# Shaping an antibody interface against PqqD

The target is coenzyme PQQ synthesis protein D (PqqD) from Clostridia.

Target sequence: MFNNSKKQENFLLYIPVKKHKAFEEKNNRVYLIFHHDKLIEKIARKLFKKPAITDIELDELGSEVWRLIDGDKNILQIVEKMREKFGEKCEPVNERLILFIRYLNKRNWINFKKSI

Starting antibody Fv, numbered sequentially along each chain: VH: QVQLVQSGAEVKKPGASVKVSCKASGYTNNDLEYHWVRQAPGQGLEWMGYIDTVYDSTSYHQNFKDRVTMTRDTSISTAYMELSRLRSDDTAVYYCARETLGFGDPEDWLIWGQGTTVTVSS VL: DIVMSQSPSSLSASVGDRVTITCKSSQSLYNSNIDENELAWYQQKPGKSPKLLIYWASNRISGVPDRFSGSGSGTDFTLTISSLQPEDFATYYCQQEYDKWTFGQGTKLEIK

In silico complex, binder last:
Amino acid sequence: MFNNSKKQENFLLYIPVKKHKAFEEKNNRVYLIFHHDKLIEKIARKLFKKPAITDIELDELGSEVWRLIDGDKNILQIVEKMREKFGEKCEPVNERLILFIRYLNKRNWINFKKSI
Amino acid sequence: QVQLVQSGAEVKKPGASVKVSCKASGYTNNDLEYHWVRQAPGQGLEWMGYIDTVYDSTSYHQNFKDRVTMTRDTSISTAYMELSRLRSDDTAVYYCARETLGFGDPEDWLIWGQGTTVTVSS
Amino acid sequence: DIVMSQSPSSLSASVGDRVTITCKSSQSLYNSNIDENELAWYQQKPGKSPKLLIYWASNRISGVPDRFSGSGSGTDFTLTISSLQPEDFATYYCQQEYDKWTFGQGTKLEIK
């Protein structure tokens, strides 16, 4: 039976790259910004009075991860930077970061470069 | 710590509608999805669909798409599931489950409500 | 829909036993972007909502005892309880999250 912890270690070598480009910083938090301007969304906005822009506020730790996603650092390097800044506050950082990165990827807000 | 609190039990007649609410306690701006899952007495878990909180878009399971509407009111952190044209085999416990985006305790990434019993009887 | 076939449907066991529950999916649950299989295991006790135990086939949620382990890949997955405790008598579900959600039909674990 293979040890699944080795699979997680290999994922730590992946290099995340931002795909969602609309974001801003406010009050030391990152906000991901979503513009609802497709035709079908314009019709829904008019009929149902939905807002033209929505946002998602990342928490303190998630905001720092987003800043660290630069297309150059791999996930292990991001882990190390998170430990330097937050210490015990971010633990268990490997598990938390891997899950956070997975959700970002599932939403197509990031992609990956493969390391050589 | 965030909890999901669902509305109280409902007794309905066939042909009626029911609207179940699911309120997140505590403030969060990082909700991704609210899923709805039901469980008939003595039966397994049946996924009904979800609402994407970013776009207020929905994806419904084929078995429910003609009868279910899922909505959300962001101002009160509440998701809703409405099921119309009820029949006796819609008798079940209805759960909401919330996915979030953020660094919380891993147990908080997916949180389930306590369930809402809906009984449909003539 | 991805169909999840869970076996057995019910199981009687004694405290201290090793139990194994299997789950098969109608297609691979492997996500090559993250090198993980998108399968979860839940525990549900009567009158309670489901509790997530294991995500991505083998990763225990914090606070879940070491006696619970998940394994498998592709289409074949296993939940193992190495030494059954009184609090483990419950119904267990596998769930795929690769494309929407689908649950297995459940395995009821009863005390012998």

All structures and binding effects described here are computed, not measured.

## CDR-H1 and CDR-L1

The first variant, heavy L32→Y/light S32→L, is predicted to destabilize the complex severely. In the starting design, heavy L32 rests against target Y103 and W109, while light S32 has no lasting partner. Neither new residue can be placed reliably, so contacts cannot explain the result. Tyrosine may be too large for the leucine's space, but either mutation could be responsible. The starting design remains the current lead.

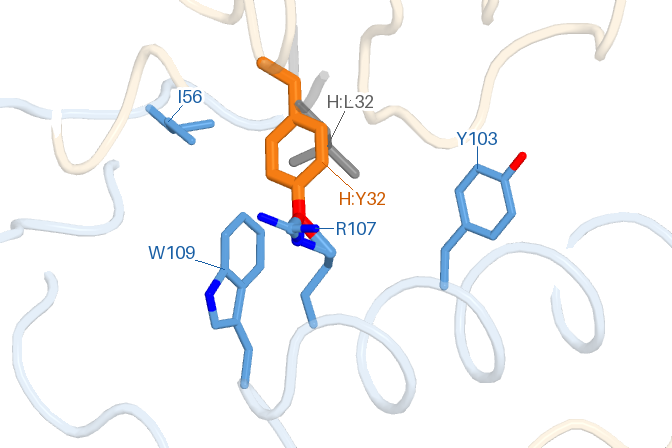
Heavy L32→Y, with the old side chain in gray, the new one in orange, and target I56, Y103, R107 and W109 in blue. Dashes in these pictures mark polar contacts in a single prediction; only those that persist from model to model count as bonds in the text.

With light I34→S/light Y55→N, the modelled interface is essentially unchanged. Light I34 leans on target R102, whereas the smaller serine only grazes target F11 and N105. Framework residue light Y55 has no persistent contact, and its replacement just reaches target L99. The isoleucine's packing seems dispensable, and neither mutation is kept.

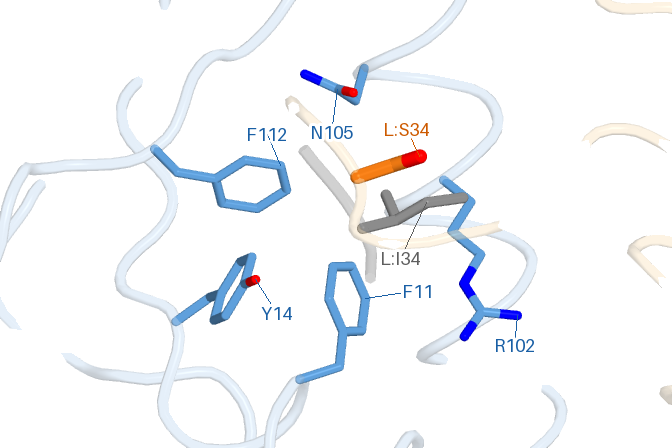
Light I34→S beside target F11, R102 and N105.

## The heavy-chain loops

Heavy N29→K/heavy F103→H makes the modelled interface deteriorate. The lysine preserves a backbone hydrogen bond with target E57 and adds a salt bridge to it. Heavy F103, in CDR-H3, sits in a largely nonpolar pocket formed by target L61, V65, R96, L97 and F100, but histidine engages only target D59 and L61. Leaving that pocket underfilled probably costs more than the salt bridge returns. The current lead stands.

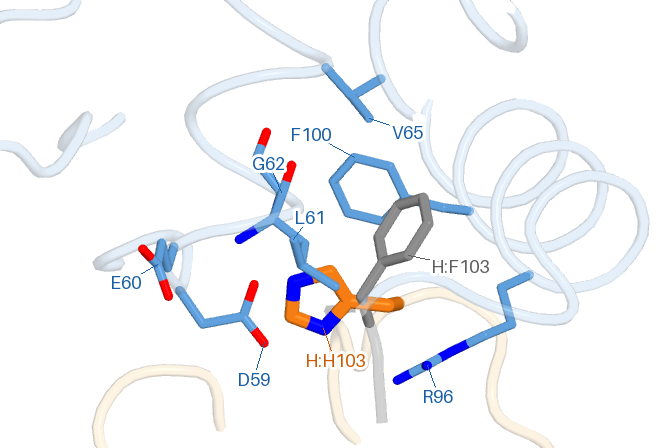
Heavy F103→H with target D59, L61, V65, R96 and F100.

Next, heavy D56→E/light E38→Y leaves predicted stability about level and is not adopted. The longer acid in CDR-H2 trades a faint contact with target K50 for one with target T54. The tyrosine brushes target N105, where light E38 has no steady partner. Heavy V54 and Y55 also lose their contacts with target H36, without an evident net cost.

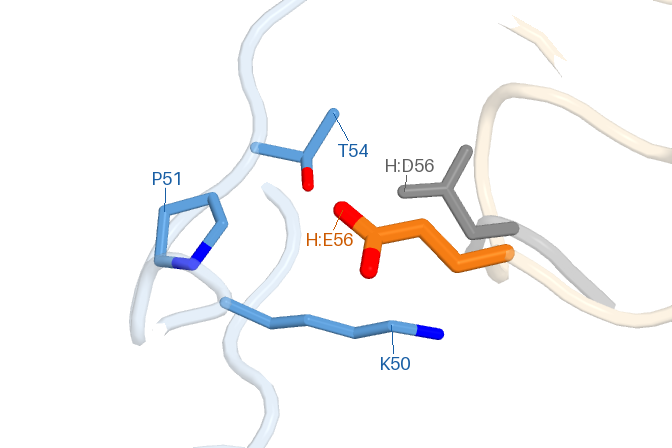
Heavy D56→E near target K50, P51 and T54.

The neighboring mutations heavy F103→M/heavy G104→D are predicted to stabilize the complex, and this variant becomes the current lead. Methionine, flexible and nonpolar, retains the phenylalanine's pocket contacts and backbone hydrogen bonds while also reaching target M82.

Heavy D104 keeps the glycine's backbone bond to target R96, adds one to target D59, and hydrogen bonds to the backbone of target E60 and L61. These bonds may outweigh the repulsion expected from the nearby target acids D59 and E60. Because the mutations arrive together, neither can take sole credit.

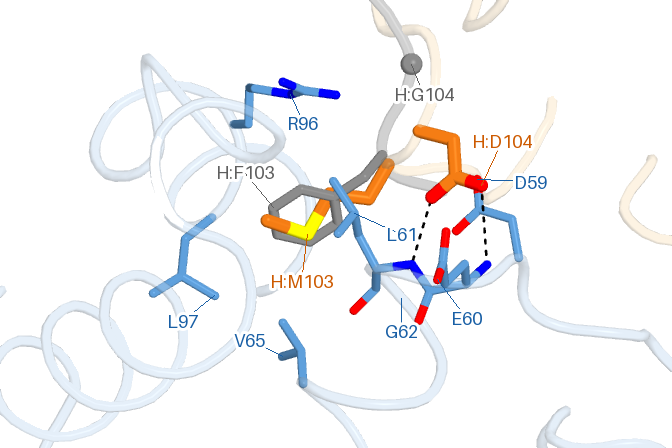
Heavy F103→M/heavy G104→D among target D59, E60, L61, V65, R96 and L97.

Under heavy N29→F/heavy E99→V, the modelled interface holds steady, and the current lead stays. Phenylalanine maintains the main-chain hydrogen bond with target E57, an interaction that needs no particular side chain. Valine gives up the glutamate's hydrogen bond to target Y103 but still lies against that residue, suggesting that packing is sufficient there.

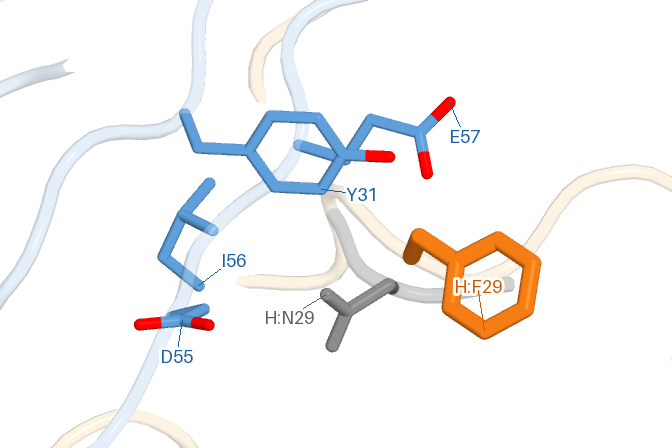
Heavy N29→F alongside target D55, I56 and E57.

## CDR-L1 and surrounding positions

Light Y30→L/light Y55→I has little predicted effect on stability and is set aside. In the current lead, light Y30 skims target K7 and light Y55 now rests on target L99. Neither replacement keeps a regular contact, and heavy V54 parts from target W109. The two tyrosines therefore appear peripheral.

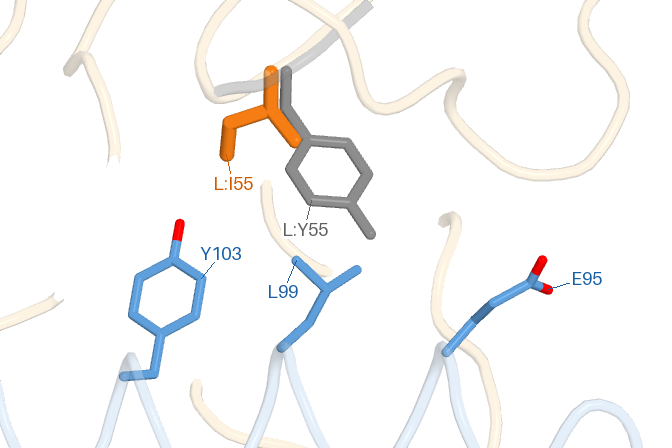
Light Y55→I with target E95, L99 and Y103.

For heavy W109→M/light I34→E, the modelled interface neither improves nor deteriorates appreciably. Methionine covers target L99 and Y103 as the tryptophan does, so a large ring may be unnecessary. At light position 34, packing against target N105 and K106 gives way to hydrogen bonds with target R102, N105 and K106. Burying a charged group means stripping away its water, which could offset those bonds. Neither mutation is carried forward.

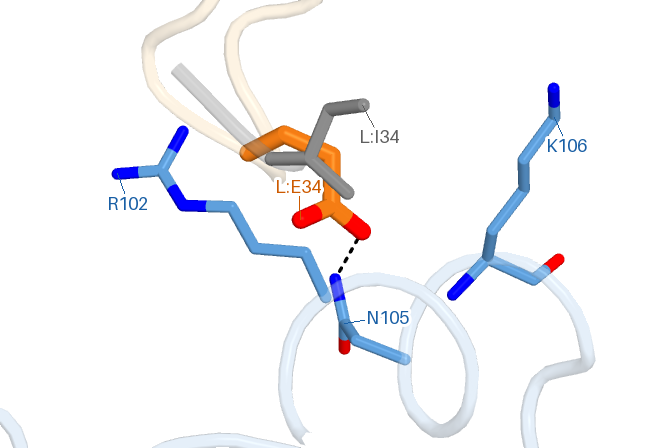
Light I34→E beside target R102, N105 and K106.

Combining heavy Y55→F/light N33→R is predicted to destabilize the complex, so both are dropped. Heavy Y55 contacts target F34 and H36, but phenylalanine holds only the latter. Arginine turns a glancing contact with target N105 into hydrogen bonding. Elsewhere, heavy W109 loses its packing with target Y103, as does light E36 with target R102. These scattered losses may explain the decline, though they cannot be traced to one mutation.

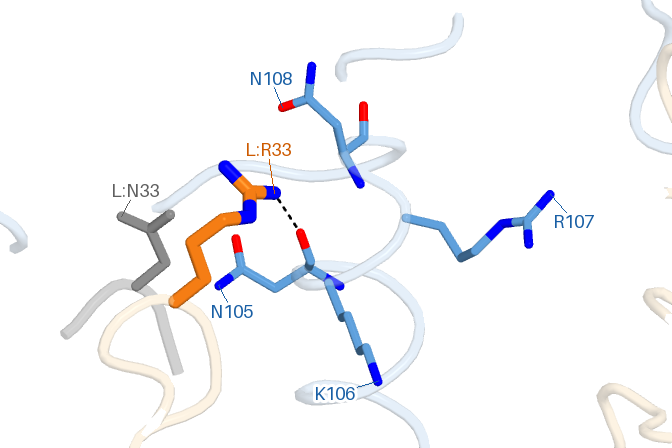
Light N33→R near target N105, K106, R107 and N108.

With heavy E99→V/light D35→E, the modelled interface improves, and both mutations join the current lead. Light D35 hardly reaches target K7 and R102, whereas glutamate, one methylene longer, lies against target Y14 and hydrogen bonds to it. Valine again keeps only the packing with target Y103, and heavy Y55 loses touch with target F34. The valine's earlier appearance in a neutral variant points toward light E35 as the source of the gain, but no variant isolates it.

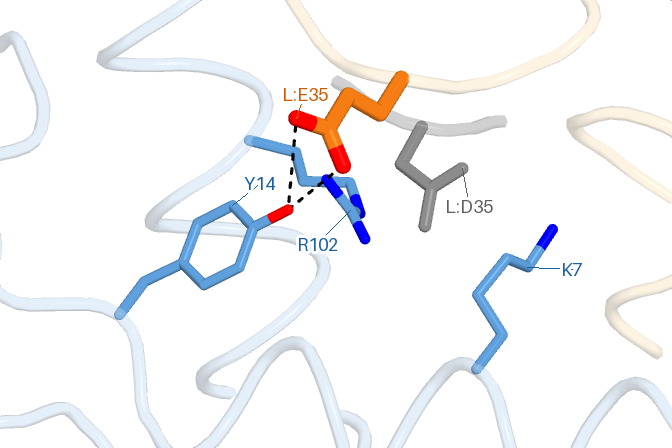
Light D35→E with target K7, Y14 and R102.

## CDR-H3 and the target helices

Heavy L101→Y/light E36→A is predicted to destabilize the complex and is not retained. Heavy L101 nestles among target L58, F100, L104 and W109. Tyrosine instead lies against target Y103 and R107, as though too bulky or polar for that hollow. Alanine removes the salt bridges from light E36 to target K7 and R102, and heavy V99 loses contact with target Y103. Both lost packing and lost charge pairing are plausible causes.

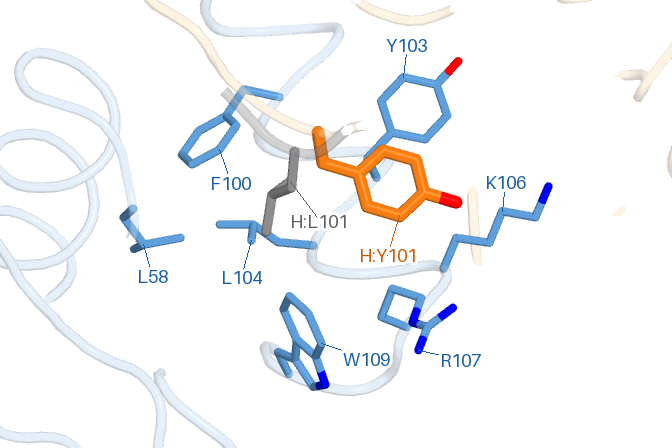
Heavy L101→Y with target L58, F100, Y103, L104, R107 and W109.

After heavy S57→H/heavy M103→Q, the modelled interface deteriorates sharply, leaving the current lead in place. The histidine forfeits only the serine's marginal contact with target K50. Glutamine retains the methionine's backbone bonds to target D59 and R96 but no longer touches target V65 or L97, and heavy L101 separates from target L58. Glutamine and methionine are similar in length, so the likely problem is a polar amide in a nonpolar pocket.

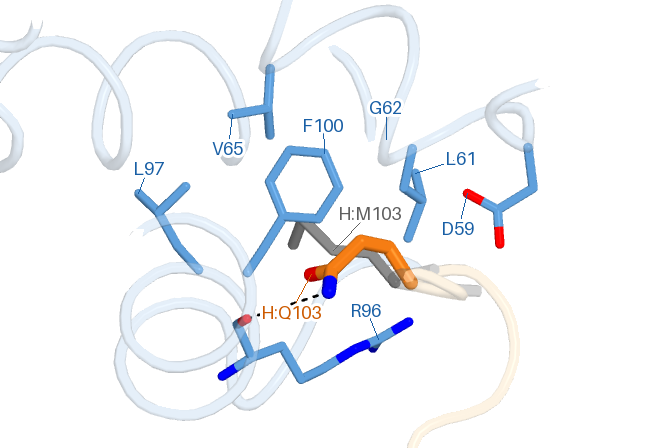
Heavy M103→Q among target L61, G62, V65, R96, L97 and F100.

The pair heavy M103→G/light R60→N is predicted to destabilize the complex greatly and is discarded. Glycine abandons all of the methionine's packing, keeping just the backbone bond to target D59, and adjacent heavy D104 loses its own hold on that residue. Light position 60 merely goes from no steady contact to grazing target E95. The emptied pocket is the probable cause, consistent with the histidine and glutamine variants.

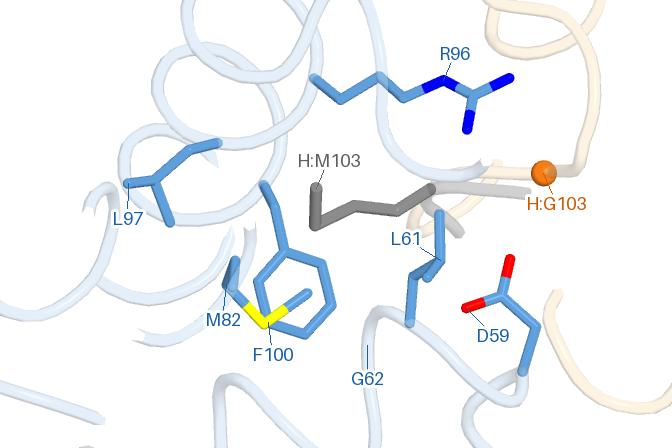
Heavy M103→G with target D59, L61, M82, R96, L97 and F100.

Heavy L101→F/light E38→Q makes the modelled interface deteriorate steeply, and neither mutation is kept. Phenylalanine touches all of the leucine's partners plus target Y103, while glutamine loses the salt bridge that light E38 now forms with target K106. Packing also disappears between heavy D104 and target E60, and between light W56 and target Y103.

The contacts do not fully explain so large a drop. Replacing light E38 is tolerated in an earlier variant, but its parent lacks that bridge. Crowding by the ring, the lost charge, or both may matter here.

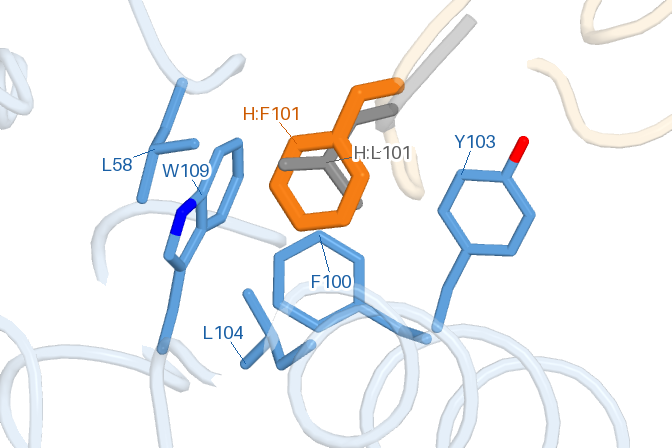
Heavy L101→F among target L58, F100, Y103, L104 and W109.

## The target strand beside CDR-H1

With heavy N29→F/heavy T100→G, predicted stability is about the same, and the current lead is retained. Phenylalanine gives up the asparagine's hydrogen bond to target D55 but rests on target E57 and preserves the backbone pairing there. Neither threonine nor glycine at heavy position 100 engages the target consistently. Heavy V54 loses its bond to target H36, and heavy D56 its contacts with target K50, with little apparent consequence.

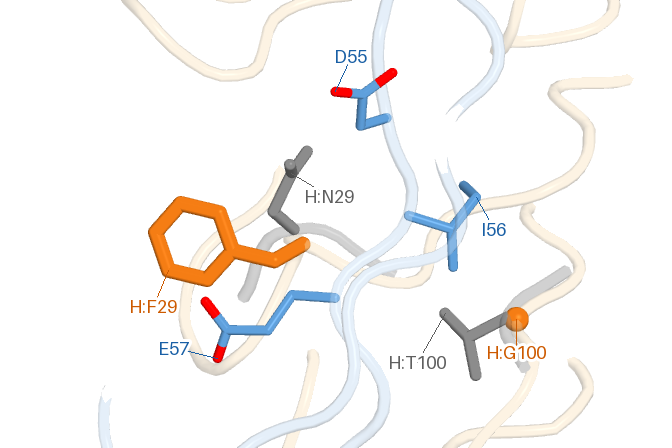
Heavy N29→F/heavy T100→G, shown with target D55, I56 and E57.

## The whole interface

The best design overall carries heavy E99→V/heavy F103→M/heavy G104→D/light D35→E. It is predicted to form a more stable complex than the starting antibody, with moderate confidence in the modelled interface.

Its sequence: VH: QVQLVQSGAEVKKPGASVKVSCKASGYTNNDLEYHWVRQAPGQGLEWMGYIDTVYDSTSYHQNFKDRVTMTRDTSISTAYMELSRLRSDDTAVYYCARVTLGMDDPEDWLIWGQGTTVTVSS VL: DIVMSQSPSSLSASVGDRVTITCKSSQSLYNSNIEENELAWYQQKPGKSPKLLIYWASNRISGVPDRFSGSGSGTDFTLTISSLQPEDFATYYCQQEYDKWTFGQGTKLEIK

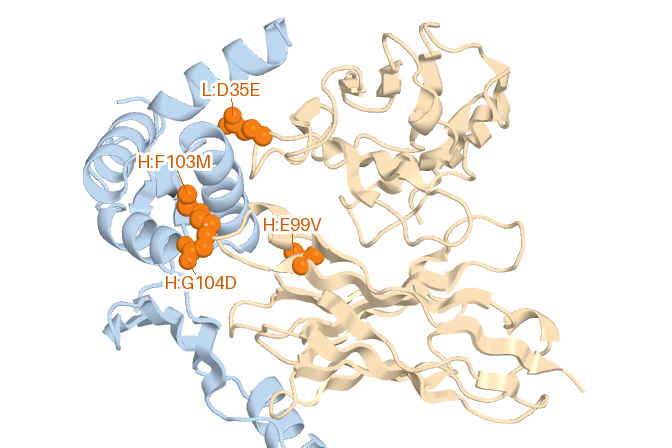
The whole final complex, with the target in pale blue, the binder in pale orange, and side chains that differ from the start as orange spheres.

Every variant pairs two mutations, so preferences at single positions remain inferences. The predictions chiefly favor well-fitted nonpolar side chains in CDR-H3: methionine or phenylalanine at heavy 103, facing target L61, V65, L97 and F100, and leucine at heavy 101, facing target L58, F100, L104 and W109. Alongside the methionine, they favor aspartate at heavy 104, bonded to the target backbone.

Around this core, the favored design places light E35 against target Y14 and pairs light E36 and E38 with target K7, R102 and K106. It also keeps heavy L32 on target W109 and the untested salt bridges from heavy E33 and D52 to target R107. Heavy positions 29, 99 and 109 and light positions 30, 34 and 55 appear more permissive.

The predictions argue against polar residues or glycine at heavy 103, aromatic rings at heavy 101 and possibly heavy 32, and neutralizing light-chain acids that form salt bridges. They favor preserving the fit of the nonpolar core over adding polar contacts at its edge.